# Antibody Fv Design Against UPF0298 Protein FRX51_05115

Target, UPF0298 protein FRX51_05115: MFERQKRLGLLVYLYYNRDAKKLSQYGDKIYHSKKMRYLLLYVNAEGAEQILAEISQLNYVKTVLPSYFTDINQEFVGNLQE

Starting Fv (heavy H: and light L: chains, each numbered sequentially; target residues take no prefix): VH: EVQLQESGAELMKPGASVKISCKATGYSLTDNYYEWIKQRPGHSLEWIGEIDPEDGETYYNEKVKGKVTFTADASSNTAYMQLSSLTSEDSAVYYCARSPSSGTYWGQGTTLTVSS VL: DIELTQSPATLSVTPGDSVSLSCRASQSVRKGLHWYQQKSHESPRLLIKYASTLMSGIPSRFSGSGSGTDFTLSINSVETEDFGVYFCQQSYDSPYTFGGGTKLDIK

The two are predicted to dock like this:
């Protein structure tokens, strides 16, 4: 089996919905809940801690939570760093 | 550089409807949401809601649901707020604004007077 | 709705005085708190966004601090052009409510 790039979801909660487009530079936008004002980003698990820290410092971001809805291959389970 | 120009003062009778406009001119900002704020004489500011002119999605303060309708015309850079079934409680200055995320620009305000 | 309580309601000061205006939220708004100035017969003007970020073109004598529920706007050496009403607004949760305002008056 070839090694696959593991992905981690980040739930990015926003003060304003319009700032969601500024986050596309950090990962793949999967879903934007305008009602709940969050963006689900998928990022490579490698480097995800750095991306999470960077996003959490943005003034227009309320908070960033890891989503444990990772793209888990049933044959390969990735490590999730806290 | 960016300016928000609102339509002029309105004198209306109870039960009528009114449509207030807000035209944006100058440099285009990356942030294009419009907000609407109400200020009654001697009162604080009240957030009415906002519209994304790109897709027309609207977000209203629940207190004004059914009273207010937002629309936008991207080709003219104009947002609109319609107030229906006017009462004396609707008498206020109404501001359009663009939010603080990338900067803030406020219209000059539209004075609405509702009297019998 | 998140309630914002501003105090004092009125401050009377002499130009050159330094002042602090308070805004308290009924629940945490984290850093989602913004400060506006409204002069007589004018539209509000944004001074500070996200608790402490000074807007371009606003004099450096204005500063903001706080997080969570307690926020302060400070004016170092008040000038005559600073008299007016100051409002806080939260953007943590809709509706994006405003405080009742603090009127800064000349003594």

The structures here are computed rather than measured, so every effect on binding is a prediction.

## 1. Design L:R30H

In CDR-L1, L:R30 hydrogen-bonds to the backbone of target K62. The L:R30H variant is predicted to be a weaker binder than its parent, the starting Fv. Histidine keeps that bond, so the contacts do not explain the loss. Arginine stays.

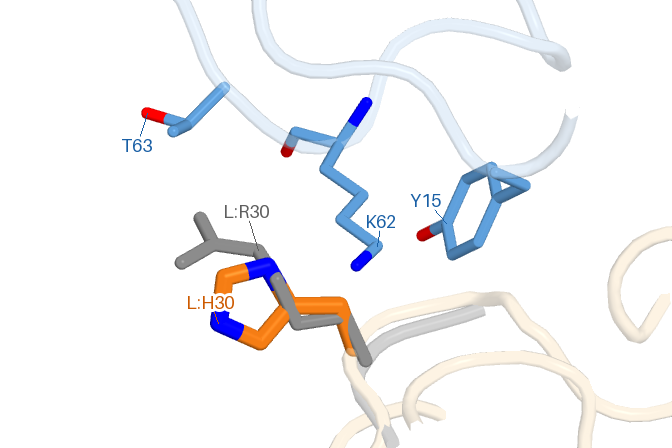
L:R30H near target Y15, K62 and T63, with the old side chain gray, the new one orange and target residues blue. The close-ups each come from a single predicted structure, whose polar contacts are dashed; some don't hold up in repeat predictions, and the text doesn't count them.

## 2. Design L:V29L

L:V29, also in CDR-L1, only grazes Y15. Changing it to leucine gives roughly the parent's predicted affinity. Leucine is just as peripheral, and the disappearance of a hydrogen bond from H:S101 to D19 carries no evident cost. The parent is kept.

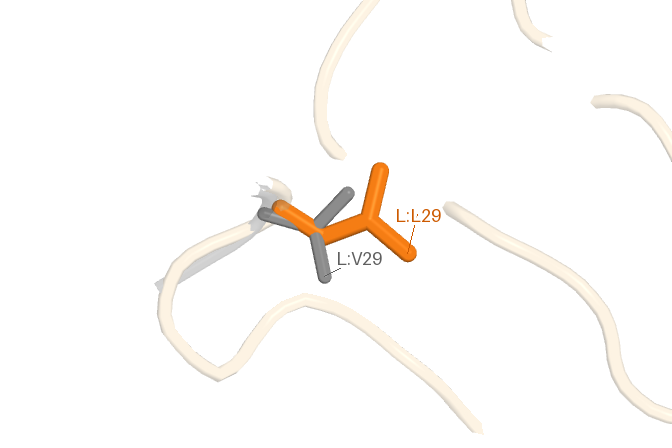
L:V29L, with no target residue near enough to draw.

## 3. Design L:Y92R

In CDR-L3, L:Y92 lies against K62, and its backbone hydrogen-bonds to R37 and K62. Assessed against the target, the L:Y92R variant is expected to bind far less strongly than the parent. No reliable bound arrangement emerges. A positive side chain beside these basic residues probably meets repulsion, and the substitution is dropped.

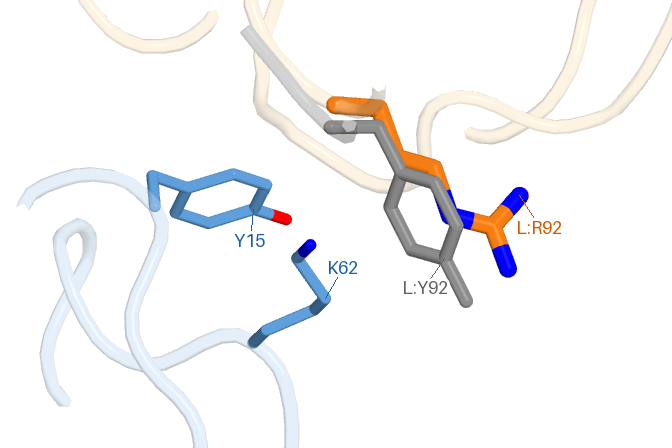
L:Y92R beside target Y15 and K62.

## 4. Design L:R30H+L:Y92D

This design changes two residues that contact K62: L:R30 reaches its backbone, and L:Y92 rests against it. By the model's reckoning, the variant is about as good a binder as the parent.

L:H30 now sits against Y15 and K62. L:D92 loses the backbone bond to R37 but keeps its K62 contacts and adds a salt bridge there. Since L:R30H alone is unfavorable, the aspartate plausibly compensates through charge pairing. With no net gain, the parent stays.

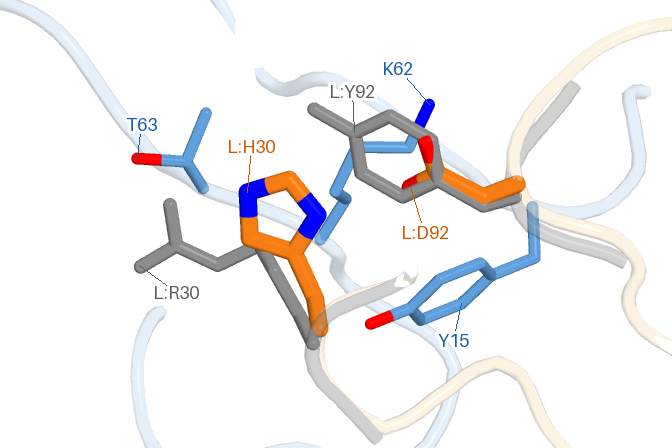
L:Y92D and L:R30H with target Y15, K62 and T63.

## 5. Design L:Y50S

The ring of L:Y50, in CDR-L2, nestles against Y15, N59 and Y60. The prediction marks L:Y50S as strongly affinity-reducing. The complex can no longer be modeled with confidence, probably because serine is too small to cover this largely aromatic patch. Tyrosine is retained.

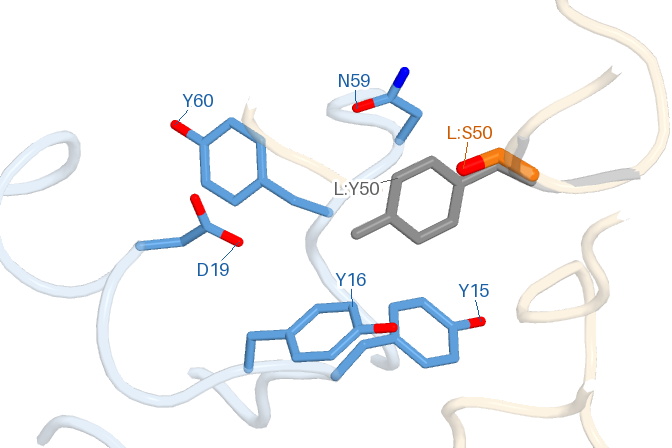
L:Y50S laid onto the parent's pose, with target Y15, Y16, D19, N59 and Y60.

## 6. Design L:Y50M

Methionine now replaces the same tyrosine against Y15, N59 and Y60. In the L:Y50M variant, the binder's predicted hold on the target is much weaker. Its placement is again uncertain. A long hydrophobic side chain apparently cannot stand in for the flat ring, and the parent stays.

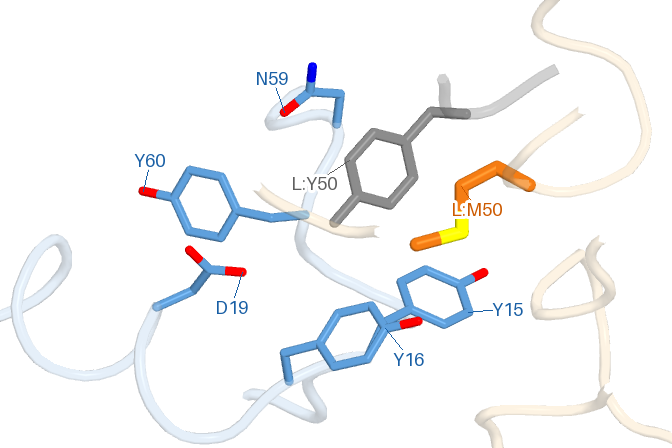
L:Y50M near target Y15, Y16, D19, N59 and Y60.

## 7. Design H:Y59K+L:K49R

H:Y59, in CDR-H2, leans on K34, while framework residue L:K49 has no stable target contact. The H:Y59K+L:K49R variant is predicted to be a far weaker binder than the parent. It yields no dependable binding geometry. A new lysine near K34 may be repelled, but neither substitution is tested alone, and both are discarded.

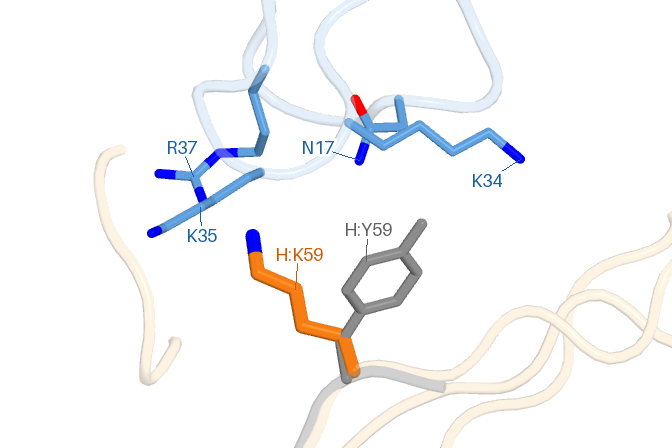
H:Y59K laid onto the parent's pose, with target N17, K34, K35 and R37.

## 8. Design L:S94Y

L:S94, in CDR-L3, just brushes R37. Replacing it with tyrosine brings a gain in predicted affinity.

L:Y94 lies against R37 and hydrogen-bonds to N17. Elsewhere, L:Q89 gains a hydrogen bond to Y16, and H:Y59 leaves K34. Tyrosine probably suits this site because its ring offers arginine a broad surface while its polar tip reaches a partner beyond serine's range. This design becomes the parent.

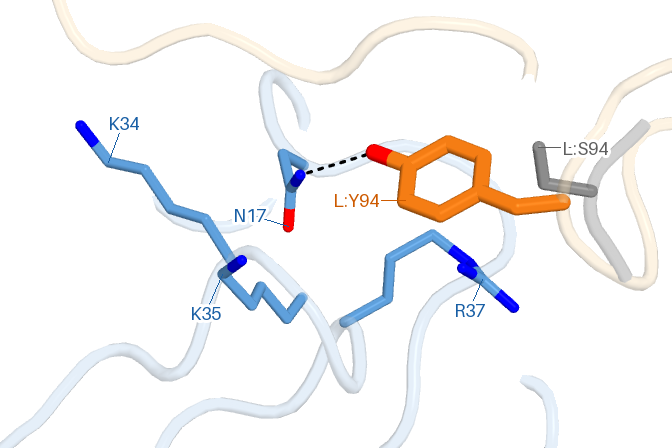
L:S94Y among target N17, K34, K35 and R37.

## 9. Design L:Y94A

Alanine replaces L:Y94, which bonds to N17 and rests on R37. The L:Y94A variant is expected to bind the target less strongly than the parent.

Alanine hardly reaches R37, and the bonds from L:Q89 to Y16 and from the L:Y92 backbone to R37 disappear. New interactions, including a salt bridge from H:E50 to R37 and a hydrogen bond from L:H34 to Y16, apparently fail to compensate. This supports a direct role for the tyrosine, which stays.

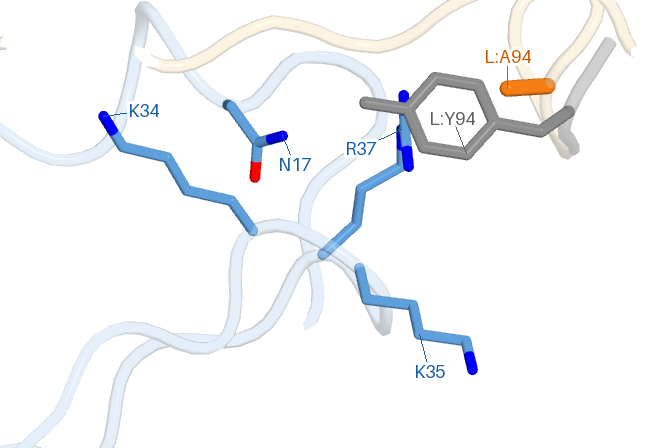
L:Y94A with target N17, K34, K35 and R37.

## 10. Design H:S28T+L:R30H

H:S28, in CDR-H1, makes no lasting target contact, and L:R30 bonds to the K62 backbone. By the model's reckoning, this variant is a much weaker binder than the parent.

The Fv shifts on the target. H:T28 remains out of contact, and L:H30 moves against Y16. H:E35 and H:E50 pair with R18, but H:D52 and H:D55 lose their salt bridges to K34. Design 1 makes L:R30H a suspect, though it cannot account for the size of this loss. Neither substitution is kept.

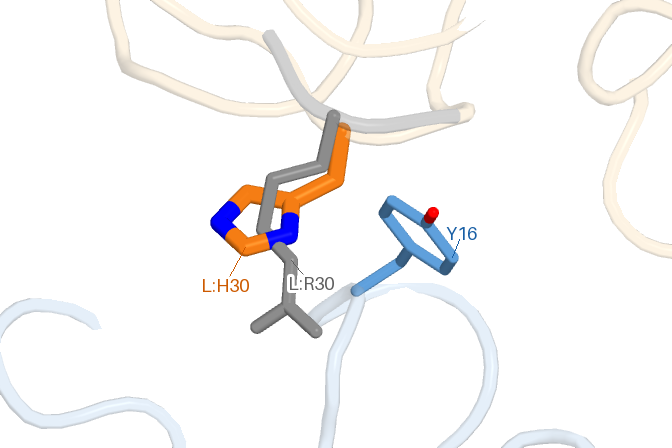
L:R30H near target Y16, with the parent laid onto the new pose.

## 11. Design H:D52G

H:D52 belongs to an acidic cluster in CDR-H2 and forms a salt bridge with K34. H:D52G is predicted to be affinity-reducing. Glycine makes no steady contact, the binder repositions, and H:P100 comes away from Y16. Both the lost charge and a more flexible loop could contribute. Aspartate stays.

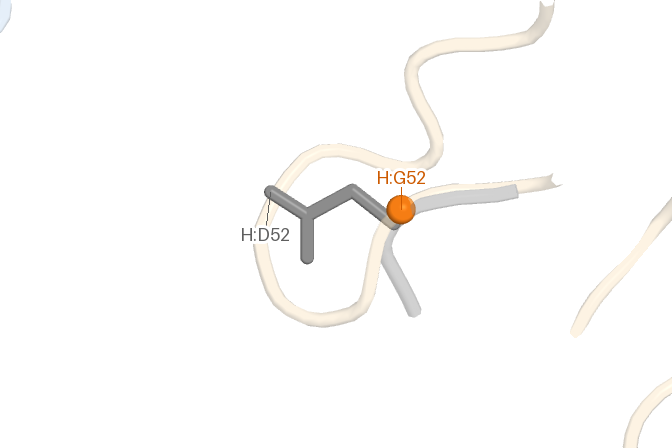
H:D52G, with the parent laid onto the new pose and no target residue within drawing range.

## 12. Design L:Y50V

Valine takes the place of L:Y50, the ring against Y15, N59 and Y60. In this variant, the binder's modeled hold on the target is far weaker. As with serine and methionine, no trustworthy complex results. Polar, flexible and branched replacements all fare badly, suggesting that the patch needs an aromatic surface. The parent is kept.

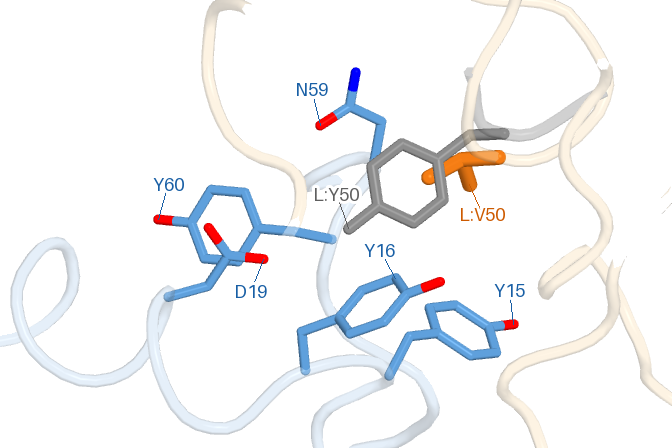
L:Y50V near target Y15, Y16, D19, N59 and Y60.

## 13. Design H:N32S+L:Y94I

In the parent, H:N32 of CDR-H1 hydrogen-bonds to R18, and L:Y94 engages N17 and R37. The H:N32S+L:Y94I variant is predicted to be a much weaker binder than the parent.

H:S32 only skims R18. L:I94 still rests on R37 but has no polar group for N17. L:K31 gains packing against Y15 and N59, which seemingly does not offset the lost hydrogen bonds. The cost cannot be divided between the substitutions, and both are dropped.

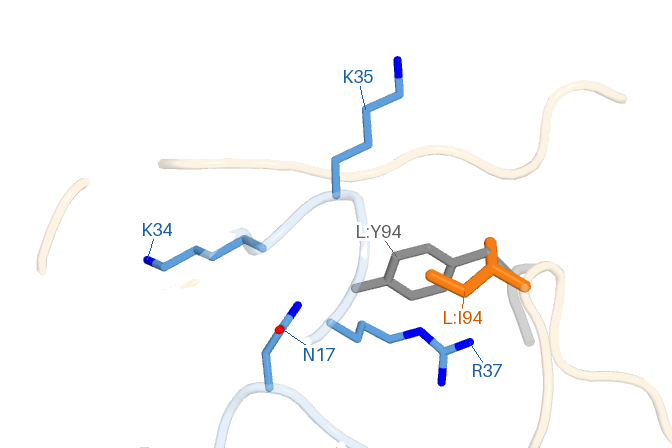
L:Y94I with target N17, K34, K35 and R37.

## 14. Design H:P100D+L:A51I

H:P100, in CDR-H3, sits against Y16, while L:A51, in CDR-L2, has no regular target contact. Together, H:P100D+L:A51I give a predicted affinity gain.

Neither new residue touches the target consistently. Instead, H:E35 forms a salt bridge with R18, and L:K31 settles against Y15 and N59. The effect may be indirect, through loop shape or added negative charge near a basic surface. These contacts also appear in unfavorable designs (10 and 13), so they are an incomplete explanation. Neither substitution can be credited alone, and both enter the new parent.

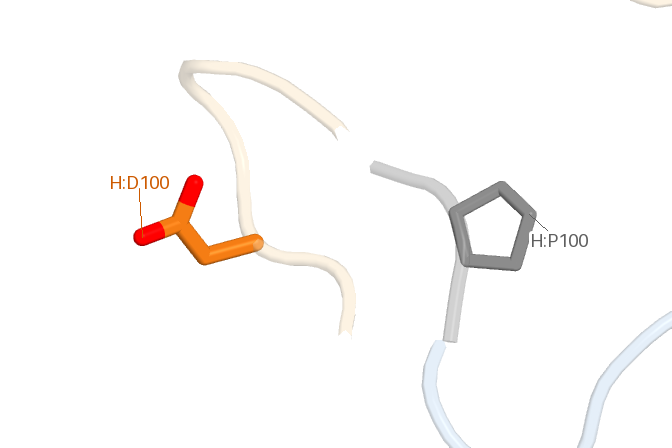
H:P100D, with the parent laid onto the new pose and no target residue close enough to show.

## 15. Design H:Y33E+L:Y94T

H:Y33, in CDR-H1, covers N17 and R18, and L:Y94 contacts N17 and R37. The H:Y33E+L:Y94T variant is expected to bind about as strongly as the parent.

H:E33 lies along R18, forming a salt bridge and a hydrogen bond to its backbone. L:T94 keeps contact with R37 but not N17. H:E50 pairs with R37, while H:E54 loses its salt bridge to K21. New charge pairs may balance what the tyrosines supplied, although the individual effects are unknown. The parent stays.

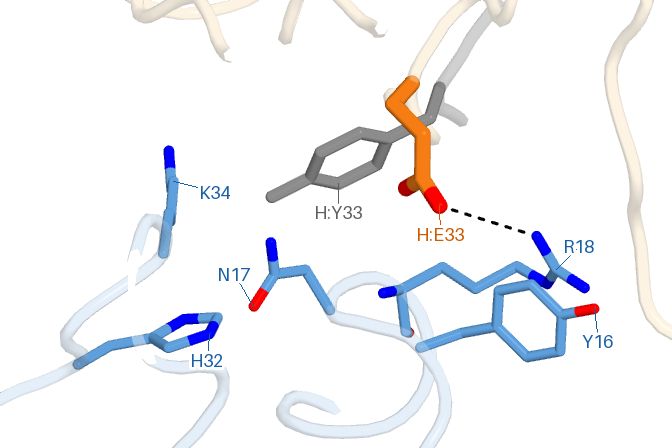
H:Y33E near target Y16, N17, R18, H32 and K34.

## 16. Design H:Y33D+L:S91N

This design replaces H:Y33, which rests on N17 and R18, and L:S91, which sits against Y16 in CDR-L3. By the model's reckoning, the variant is a far weaker binder than the parent.

H:D33 makes no stable contact, perhaps because aspartate lacks glutamate's reach. L:N91 touches Y15 and hydrogen-bonds to Y16. CDR-H3 contacts rearrange, and the salt bridges from H:E54 to K21 and H:E57 to K34 disappear. Either substitution could be responsible, and neither is kept.

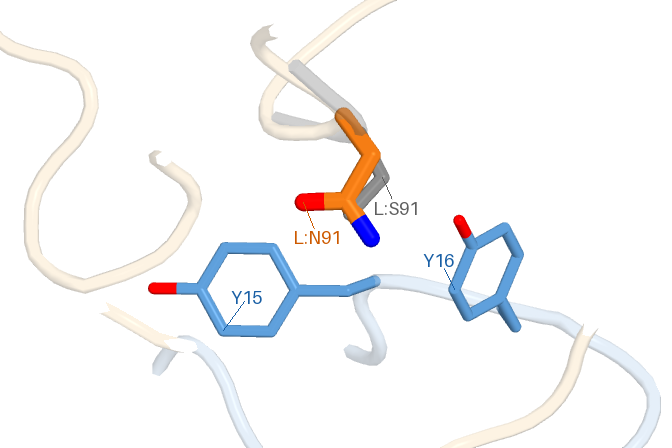
L:S91N beside target Y15 and Y16.

## 17. Design L:S91T

Threonine adds a methyl group to L:S91, which lies against Y16. The model classes L:S91T as affinity-reducing.

L:T91 still touches Y16, but L:H34 replaces L:Q89 as that residue's hydrogen-bond partner, and L:K49 comes close to the like-charged R18. The pocket may have little room for anything larger than serine, which would also fit design 16. Serine stays.

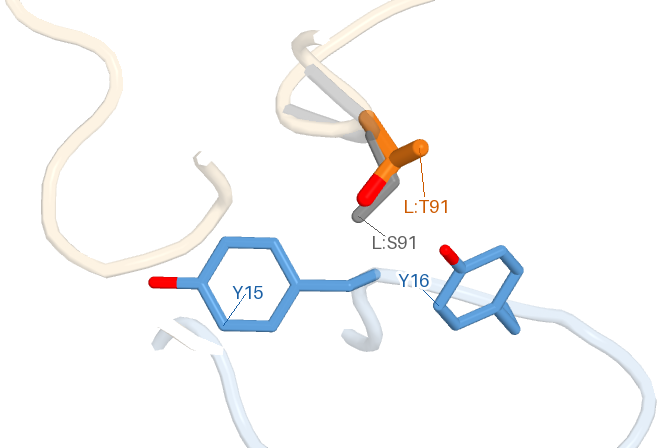
L:S91T beside target Y15 and Y16.

## What the predictions favor

The best design is number 14, carrying L:S94Y+H:P100D+L:A51I. It has a confidently modeled interface and is predicted to bind far better than the starting Fv.

Final sequence: VH: EVQLQESGAELMKPGASVKISCKATGYSLTDNYYEWIKQRPGHSLEWIGEIDPEDGETYYNEKVKGKVTFTADASSNTAYMQLSSLTSEDSAVYYCARSDSSGTYWGQGTTLTVSS VL: DIELTQSPATLSVTPGDSVSLSCRASQSVRKGLHWYQQKSHESPRLLIKYISTLMSGIPSRFSGSGSGTDFTLSINSVETEDFGVYFCQQSYDYPYTFGGGTKLDIK

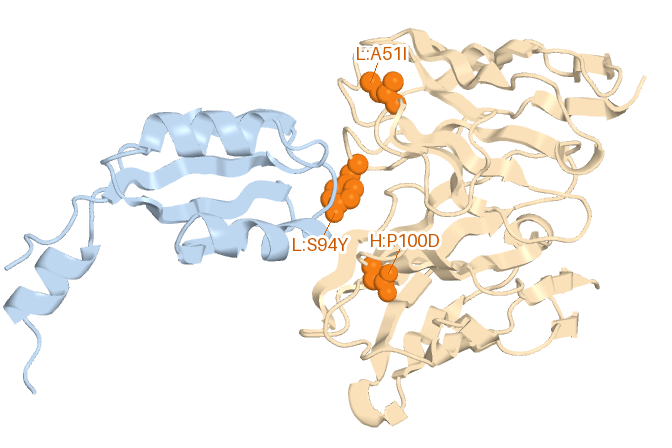
The final complex, with the target pale blue, the binder pale orange and side chains that differ from the start shown as orange spheres.

On the target's aromatic loops, the predictions favor a ring at L:Y50 against Y15, N59 and Y60, and a small side chain at L:S91 beside Y16, which L:Q89 and L:Y96 also engage. Tyrosine at L:94 is favored for spanning N17 and R37. Arginine is preferred to histidine at L:30, by the K62 backbone.

On the basic surface, the predictions favor acidic partners: H:D52, H:D55 and H:E57 for K34, H:E54 for K21, H:E35 for R18 and L:D93 for R37. Tyrosines serve at H:33 and L:92, where glutamate and aspartate, respectively, are tolerated in paired substitutions without a net gain. H:D100 and L:I51 are supported only as a pair.

The changes to avoid are removing the L:Y50 ring, trimming L:Y94 to alanine, enlarging L:S91, stripping the acid from H:D52, and placing positive charge beside K62 at L:92 or, less certainly, beside K34 at H:59.